Interviewer: The target is a DUF6968 domain-containing protein from Hyphomicrobiales, possibly a single domain: MIMLTHTLFLNRPEGEIRIEIRIHKPAPKDGCWACAFEIDWPEETKTMSGAGVDALQALVVSLQMIGVQIYTSSYHHDGALRAYEGQEGYGFPVSRNVRDMLIGVDKIYL

The starting nanobody is: QLQLQESGPGLVKPSETLSLTCTVSGGSIRDFGYSWSWIRQPPGKGLEWIGHIFYFGGPKYNPSLENRVTISVDTSKNQFSLKLSSVTAADTAVYYCARSFGGFDDDDTFDYRGQGTLVTVSS

Structure prediction before any mutation:
């Protein structure tokens, strides 16, 4: 069950591509909680899920996993990816060990 | 800075249980969103993932080993452990503990790893 969606925009020579991120409602799994998400990269959809002791923790872990996926992607490294017009950053936090990669609004607010 | 250190016997007899402990220092095993993993490398071979656990439980094991492996956590000691039962010479390897951020998916990226400890299974 999709709870939230977010859109990134990828600039390519042939035009702009929309990349949808879908975040599912946290649900019980294997004695803990899972929050599934998908990222529709051009070559493949990335499907993963964050784990937590409760629904909130699973959600927050998944948000951080999404941030790490974005910041470690070739699309970010190539400088072709944005979420907001005229601003850097994507709206997702990252795990603590990746925080030095944050740019723009992510560095300021997250 | 986070450090992971493996400890335990370096020699184990066939059919007995291999038992290792990973001590976490410079950080907390309760740190948000991390899984705690065991991996091994037999002599002359590649790395093999054994399994992982979260501080709140939820262990996941390599299907080829799951009948013989138990991973557990002691949050009060900031440690997690590996037990591998009914060992044979094939279980001789360098064993590493490691940390990864994420969830239920395969662990293929570790941000911290221990130095490793050789465990030899020999009569």
């Amino acid at each position: 069950m999709i709870m939230l969606t977010h859109t990134l925009f990828l600039n390519r020579p042939e035009g702009e591509i929309r990349i949808e991120i879908r975040i599912h409602k946290p649900a019980p799994k294997d004695g803990c909680w899972a929050c599934a998400f998908e990222i529709d990269w051009p070559e493949e959809t990335k499907t993963m899920s964050g784990a937590g002791v409760d629904a909130l923790q699973a959600l927050v872990v998944s948000l951080q996993m999404i941030g790490v996926q974005i910041y470690t992607s070739s699309y970010h490294h190539d400088g072709a990816l944005r979420a907001y017009e005229g601003q850097e950053g994507y709206g997702f936090p990252v795990s603590r060990n990746v925080r030095d990669m944050l740019i723009g609004v992510d560095k300021i607010y997250l | 800075q986070l450090q992971l250190q493996e400890s335990g016997p370096g020699l184990v007899k066939p059919s007995e249980t291999l038992s290792l402990t990973c001590t976490v220092s410079g950080g907390s095993i309760r740190d948000f969103g991390y899984s705690w993993s065991w991996i091994r490398q037999p002599p002359g071979k590649g790395l093999e993932w054994i399994g992982h656990i979260f501080y709140f439980g939820g262990p996941k094991y390599n299907p080829s080993l799951e009948n013989r492996v138990t991973i557990s956590v002691d949050t009060s000691k900031n440690q997690f452990s590996l037990k591998l039962s009914s060992v044979t010479a094939a279980d001789t390897a360098v064993y590493y503990c490691a940390r990864s951020f994420g969830g239920f998916d395969d662990d293929d990226t570790f941000d911290y790893r221990g130095q490793g400890t050789l465990v030899t299974v020999s009569s």

How does it sit?

Designer: Every structure and binding effect here is computed, not measured. Numbering runs sequentially along each chain. In CDR3, F104 lies across the target's strands, pairing backbones with target S49, while F101 covers the target's helical V61 and M65. CDR2's F54 and F56 gather around target A51, and CDR1's D31 forms a salt bridge with target R96. Each step is compared with the best design so far, the reference.

Interviewer: What do Y55W, F104Y, D105S and D111Q do?

Designer: Predicted binding is greatly reduced. Binder F104 and D105 gripped the strands, and D111 hydrogen-bonded to target N97. No reliable pose remains to show which substitution matters.

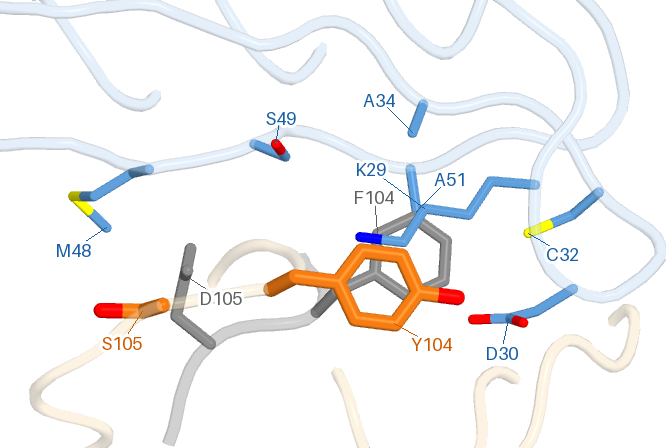
F104Y and D105S near target K29, M48 and S49, with old side chains gray, new ones orange and target residues blue. Only one of the repeated predictions is pictured each time, with dashes for its possible hydrogen bonds; some don't hold up in repeat predictions, and the text doesn't count them.

Interviewer: And Y34T, Y55F and F104R?

Designer: The modelled interaction gets much weaker, with no dependable placement. Arginine may suit the nonpolar patch at target C32, A34 and A51 poorly, and threonine may not reach target N97 as tyrosine did.

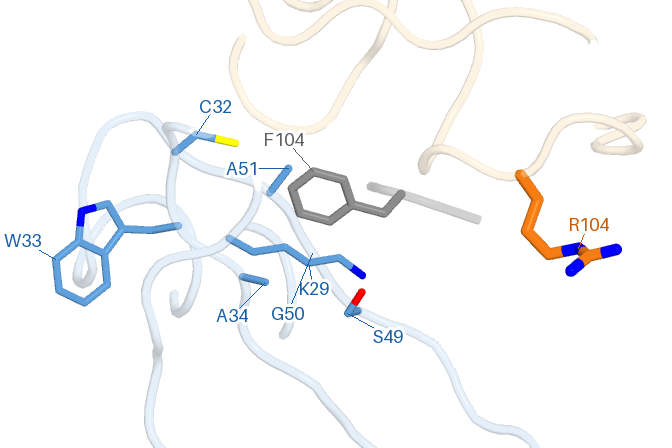
F104R laid onto the earlier pose, near target C32, A34 and A51.

Interviewer: What about F56N with G102H?

Designer: The modelled interface deteriorates sharply, and the pose becomes uncertain. Binder 56 loses the ring that covered target C32 and V53, while histidine may crowd the space beside target M65.

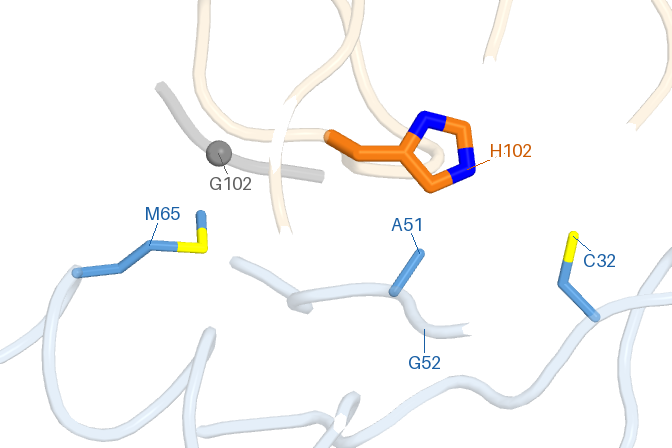
G102H near target A51 and M65.

Interviewer: How do S28Y and G58S fare?

Designer: Predicted binding is improved, making this the reference. Serine 58 gives CDR2 a hydrogen bond to the backbone of target D30, where glycine had no lasting contact. That may explain the gain, although S28Y, without steady contact before or after, could contribute.

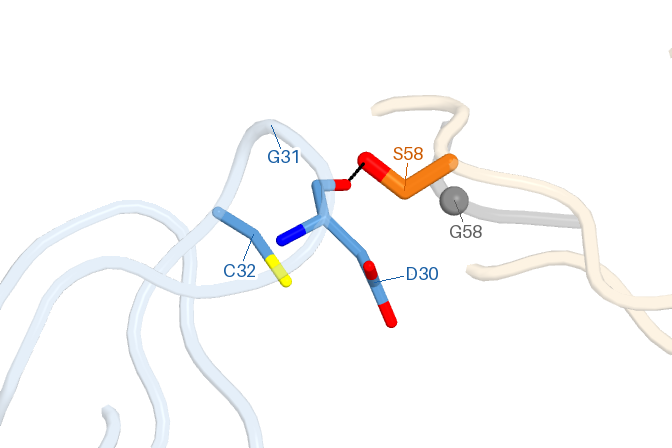
G58S beside target D30, G31 and C32.

Interviewer: What happens with F101T and G103M?

Designer: Predicted binding is essentially unchanged, so the reference stays. Threonine gives up most of phenylalanine's helix packing. Methionine, where glycine only grazed the target, covers its C32, A34 and A51 and pairs backbones with its S49. Loss and gain may cancel.

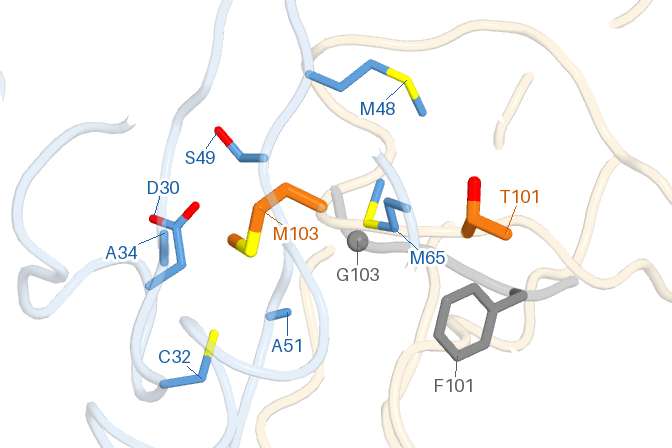
G103M and F101T near target C32, S49 and M65.

Interviewer: And F32N, F104W, D105E and D106E?

Designer: The modelled interaction gets stronger, and all four enter the reference. Tryptophan keeps phenylalanine's strand coverage and adds hydrogen bonds to the target backbone at W33, S49 and G50. Binder N32 hydrogen-bonds to target Q57, where phenylalanine only packed. The longer E105 engages target M48 and S49, which aspartate merely brushed, while position 106 stays unengaged. The added polar bonds plausibly help together.

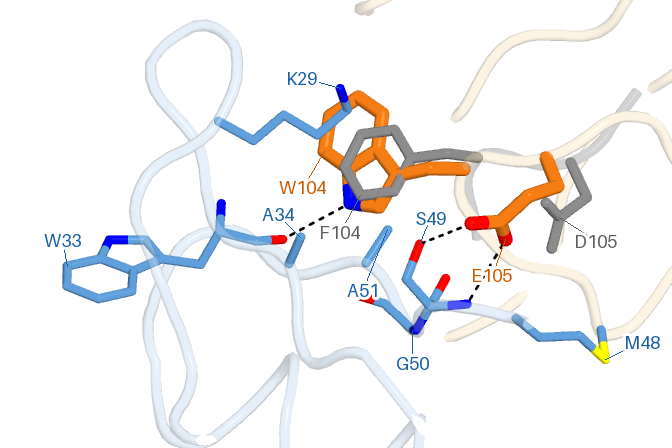
F104W and D105E near target W33, M48, S49 and G50.

Interviewer: What comes of S100K and F110P?

Designer: Predicted binding is reduced. Neither position steadily touches the target before or after, yet binder W104 loses its bond to target W33. Perhaps the substitutions reshape CDR3 from its base.

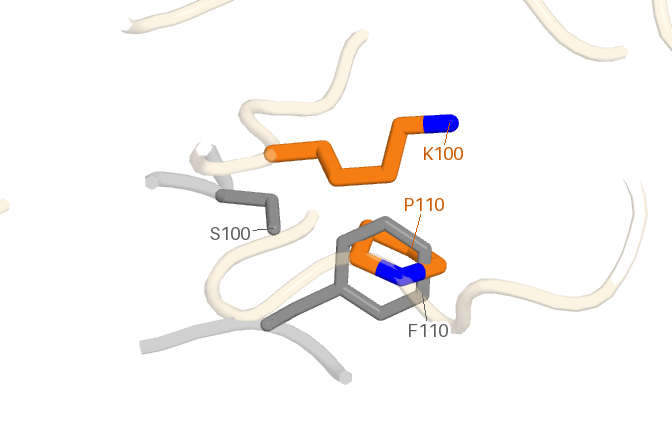
S100K and F110P, with no target residue close enough to draw.

Interviewer: How about G102W with W104V?

Designer: The modelled interface deteriorates badly, leaving no trustworthy pose. Valine probably cannot span the strands as tryptophan did, and a bulky ring at 102 may not fit beside target M65.

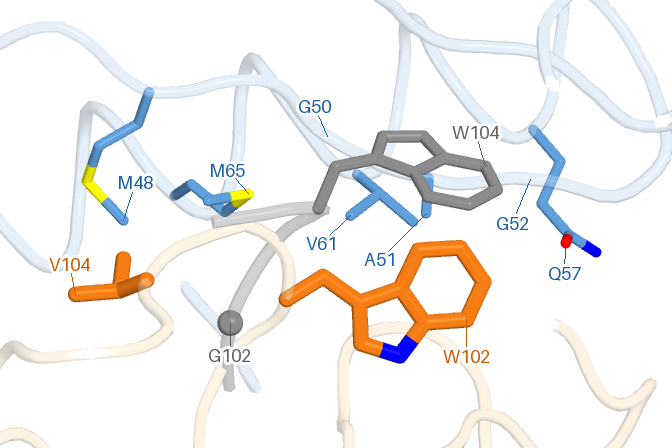
W104V and G102W laid onto the earlier pose, near target A51, V61 and M65.

Interviewer: And W104S with D108K?

Designer: This step weakens the modelled interaction. Serine keeps none of tryptophan's strand contacts, and reversing the charge at 108 removes a salt bridge with target K46. Either loss could matter.

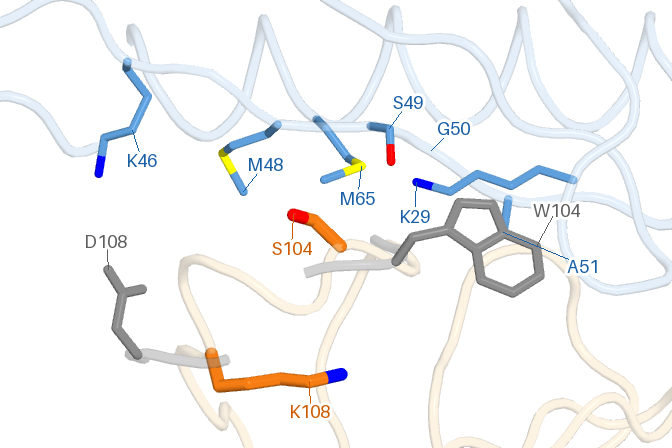
W104S and D108K near target K29, K46 and S49.

Interviewer: What do Y55F, K60R and T109P give?

Designer: Much weaker predicted binding, without a settled pose. Phenylalanine lacks the hydroxyl that probably links binder Y55 to target Q57. Positions 60 and 109 had no regular target contact, but could act indirectly.

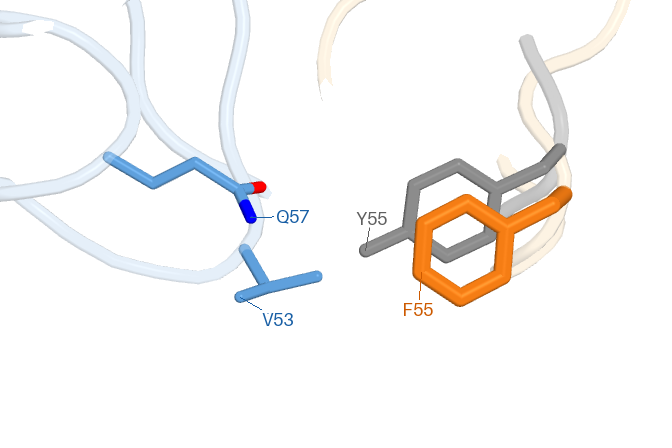
Y55F beside target V53 and Q57.

Interviewer: What about N32H, R99H, F101H and G102E?

Designer: Predicted binding falls steeply, and the nanobody sits differently. Binder 32 abandons target Q57, 101 leaves the helix for target M48 and S49, and E102 meets target T47. Position 99 loses its faint touch on target N97. Polar side chains at 101 and 102 may suit the nonpolar helix face poorly.

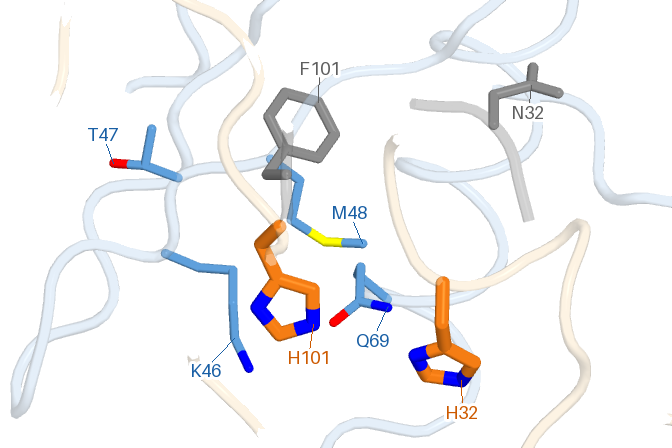
F101H and N32H near target M48 and Q69, with the old binder laid onto the new pose.

Interviewer: And G103Y, D108E and T109P?

Designer: The modelled interface improves, and all three join the reference. The pose shifts: where glycine hardly touched, tyrosine covers target K29, C32 and A34, hydrogen-bonds to D30 and pairs backbones with S49. Binder W104 now rests on target M48, and Y28 reaches target R96. Position 108 loses its bridge to target K46, and 109 still has no steady contact. Tyrosine's combined packing and bonding is the likeliest explanation, though it is not isolated.

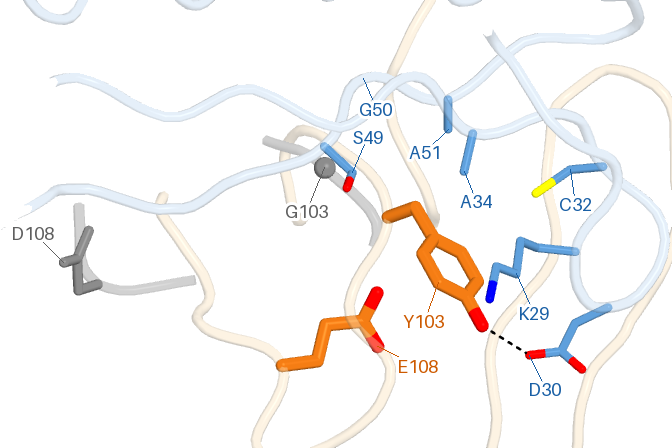
G103Y and D108E, with target K29, D30, C32 and S49.

Interviewer: How do F54P, Y55L and S58D fare?

Designer: The modelled interaction becomes far weaker, with no convincing placement. Binder F54 covered target C32 and A51, Y55 bonded to target Q57, and S58 to target G31's backbone. Proline may distort CDR2, and aspartate may repel target D30.

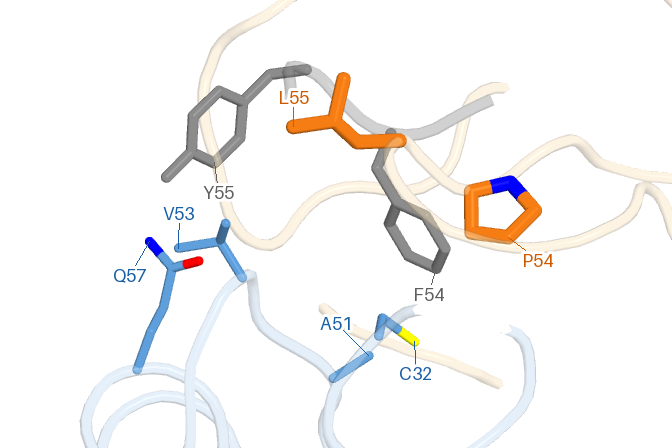
F54P and Y55L near target C32, A51 and Q57.

Interviewer: What follows from G33I, F54V and F56W?

Designer: Predicted binding is much reduced. In a different pose, isoleucine packs against target V53, but valine loses F54's contacts and tryptophan only skims target G31. The new packing apparently cannot replace both phenylalanines around target C32.

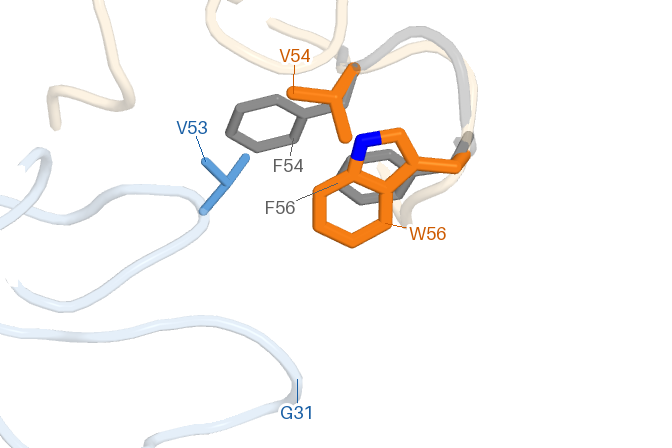
F56W and F54V near target G31 and V53, with the old binder laid onto the new pose.

Interviewer: And Y103G with W104F?

Designer: The modelled interface deteriorates greatly. As the pose shifts, position 104 moves from target M48 onto the patch tyrosine vacates, without tyrosine's hydrogen bonds to target D30 and S49. Covering that patch alone seems not to compensate.

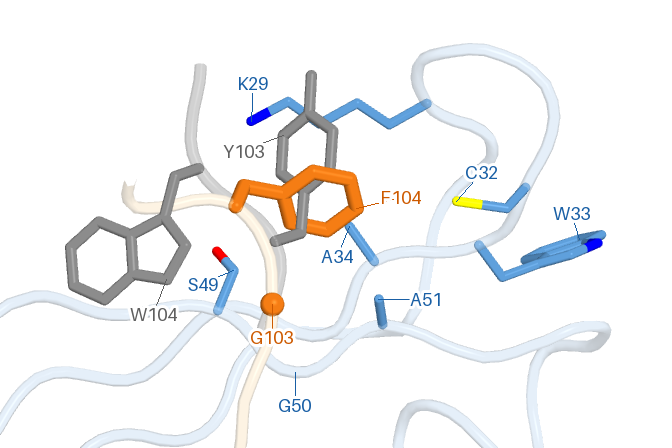
Y103G and W104F near target K29, C32, A34 and S49.

Interviewer: What about K60R with Y103G?

Designer: Predicted binding drops a long way. Glycine again forfeits tyrosine's contacts, and binder W104 shifts toward target K29. Arginine also loses the salt bridge binder K60 made with target D30, so both substitutions may contribute.

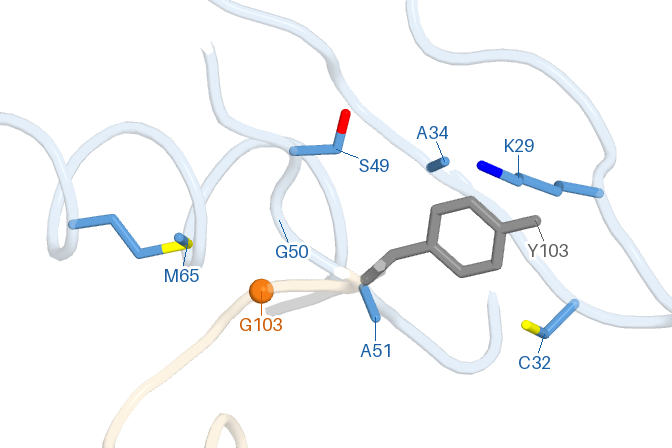
Y103G near target K29, C32 and S49.

Interviewer: Which design comes out best overall?

Designer: The reference carrying S28Y, F32N, G58S, G103Y, F104W, D105E, D106E, D108E and T109P. Its interface is confidently modelled, and predicted binding is greatly improved over the start. Its sequence is: QLQLQESGPGLVKPSETLSLTCTVSGGYIRDNGYSWSWIRQPPGKGLEWIGHIFYFGSPKYNPSLENRVTISVDTSKNQFSLKLSSVTAADTAVYYCARSFGYWEEDEPFDYRGQGTLVTVSS

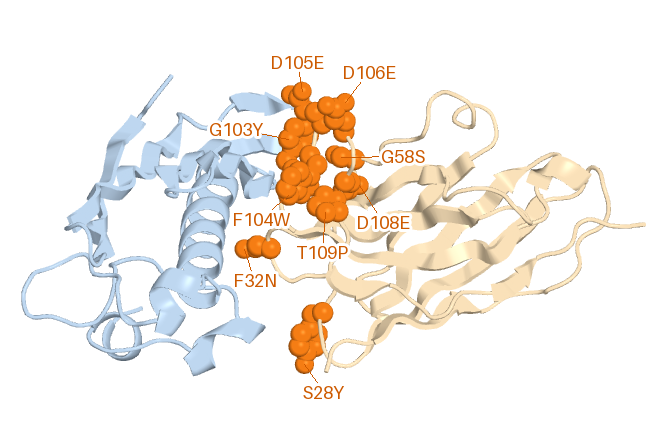
The whole final complex, target pale blue and binder pale orange, with side chains that differ from the start as orange spheres.

Interviewer: What does this target want from a binder?

Designer: The predictions favor aromatic cover of its nonpolar surfaces: binder Y103, F54 and F56 around target C32, W104 on target M48, and F101 on target V61 and M65. Backbone pairing with target S49 recurs, from either 103 or 104.

Around that core, they favor hydrogen bonds from binder N32 and Y55 to target Q57, and from S58 and Y103 to the target's D30–G31 loop. Complementary charges complete the rim, with binder D31, K60 and E105 facing target R96, D30 and K29 respectively.

They disfavor stripping rings from the strand patch, replacing binder Y55 or enlarging G102, though those substitutions always come with others, so their individual costs remain inferences.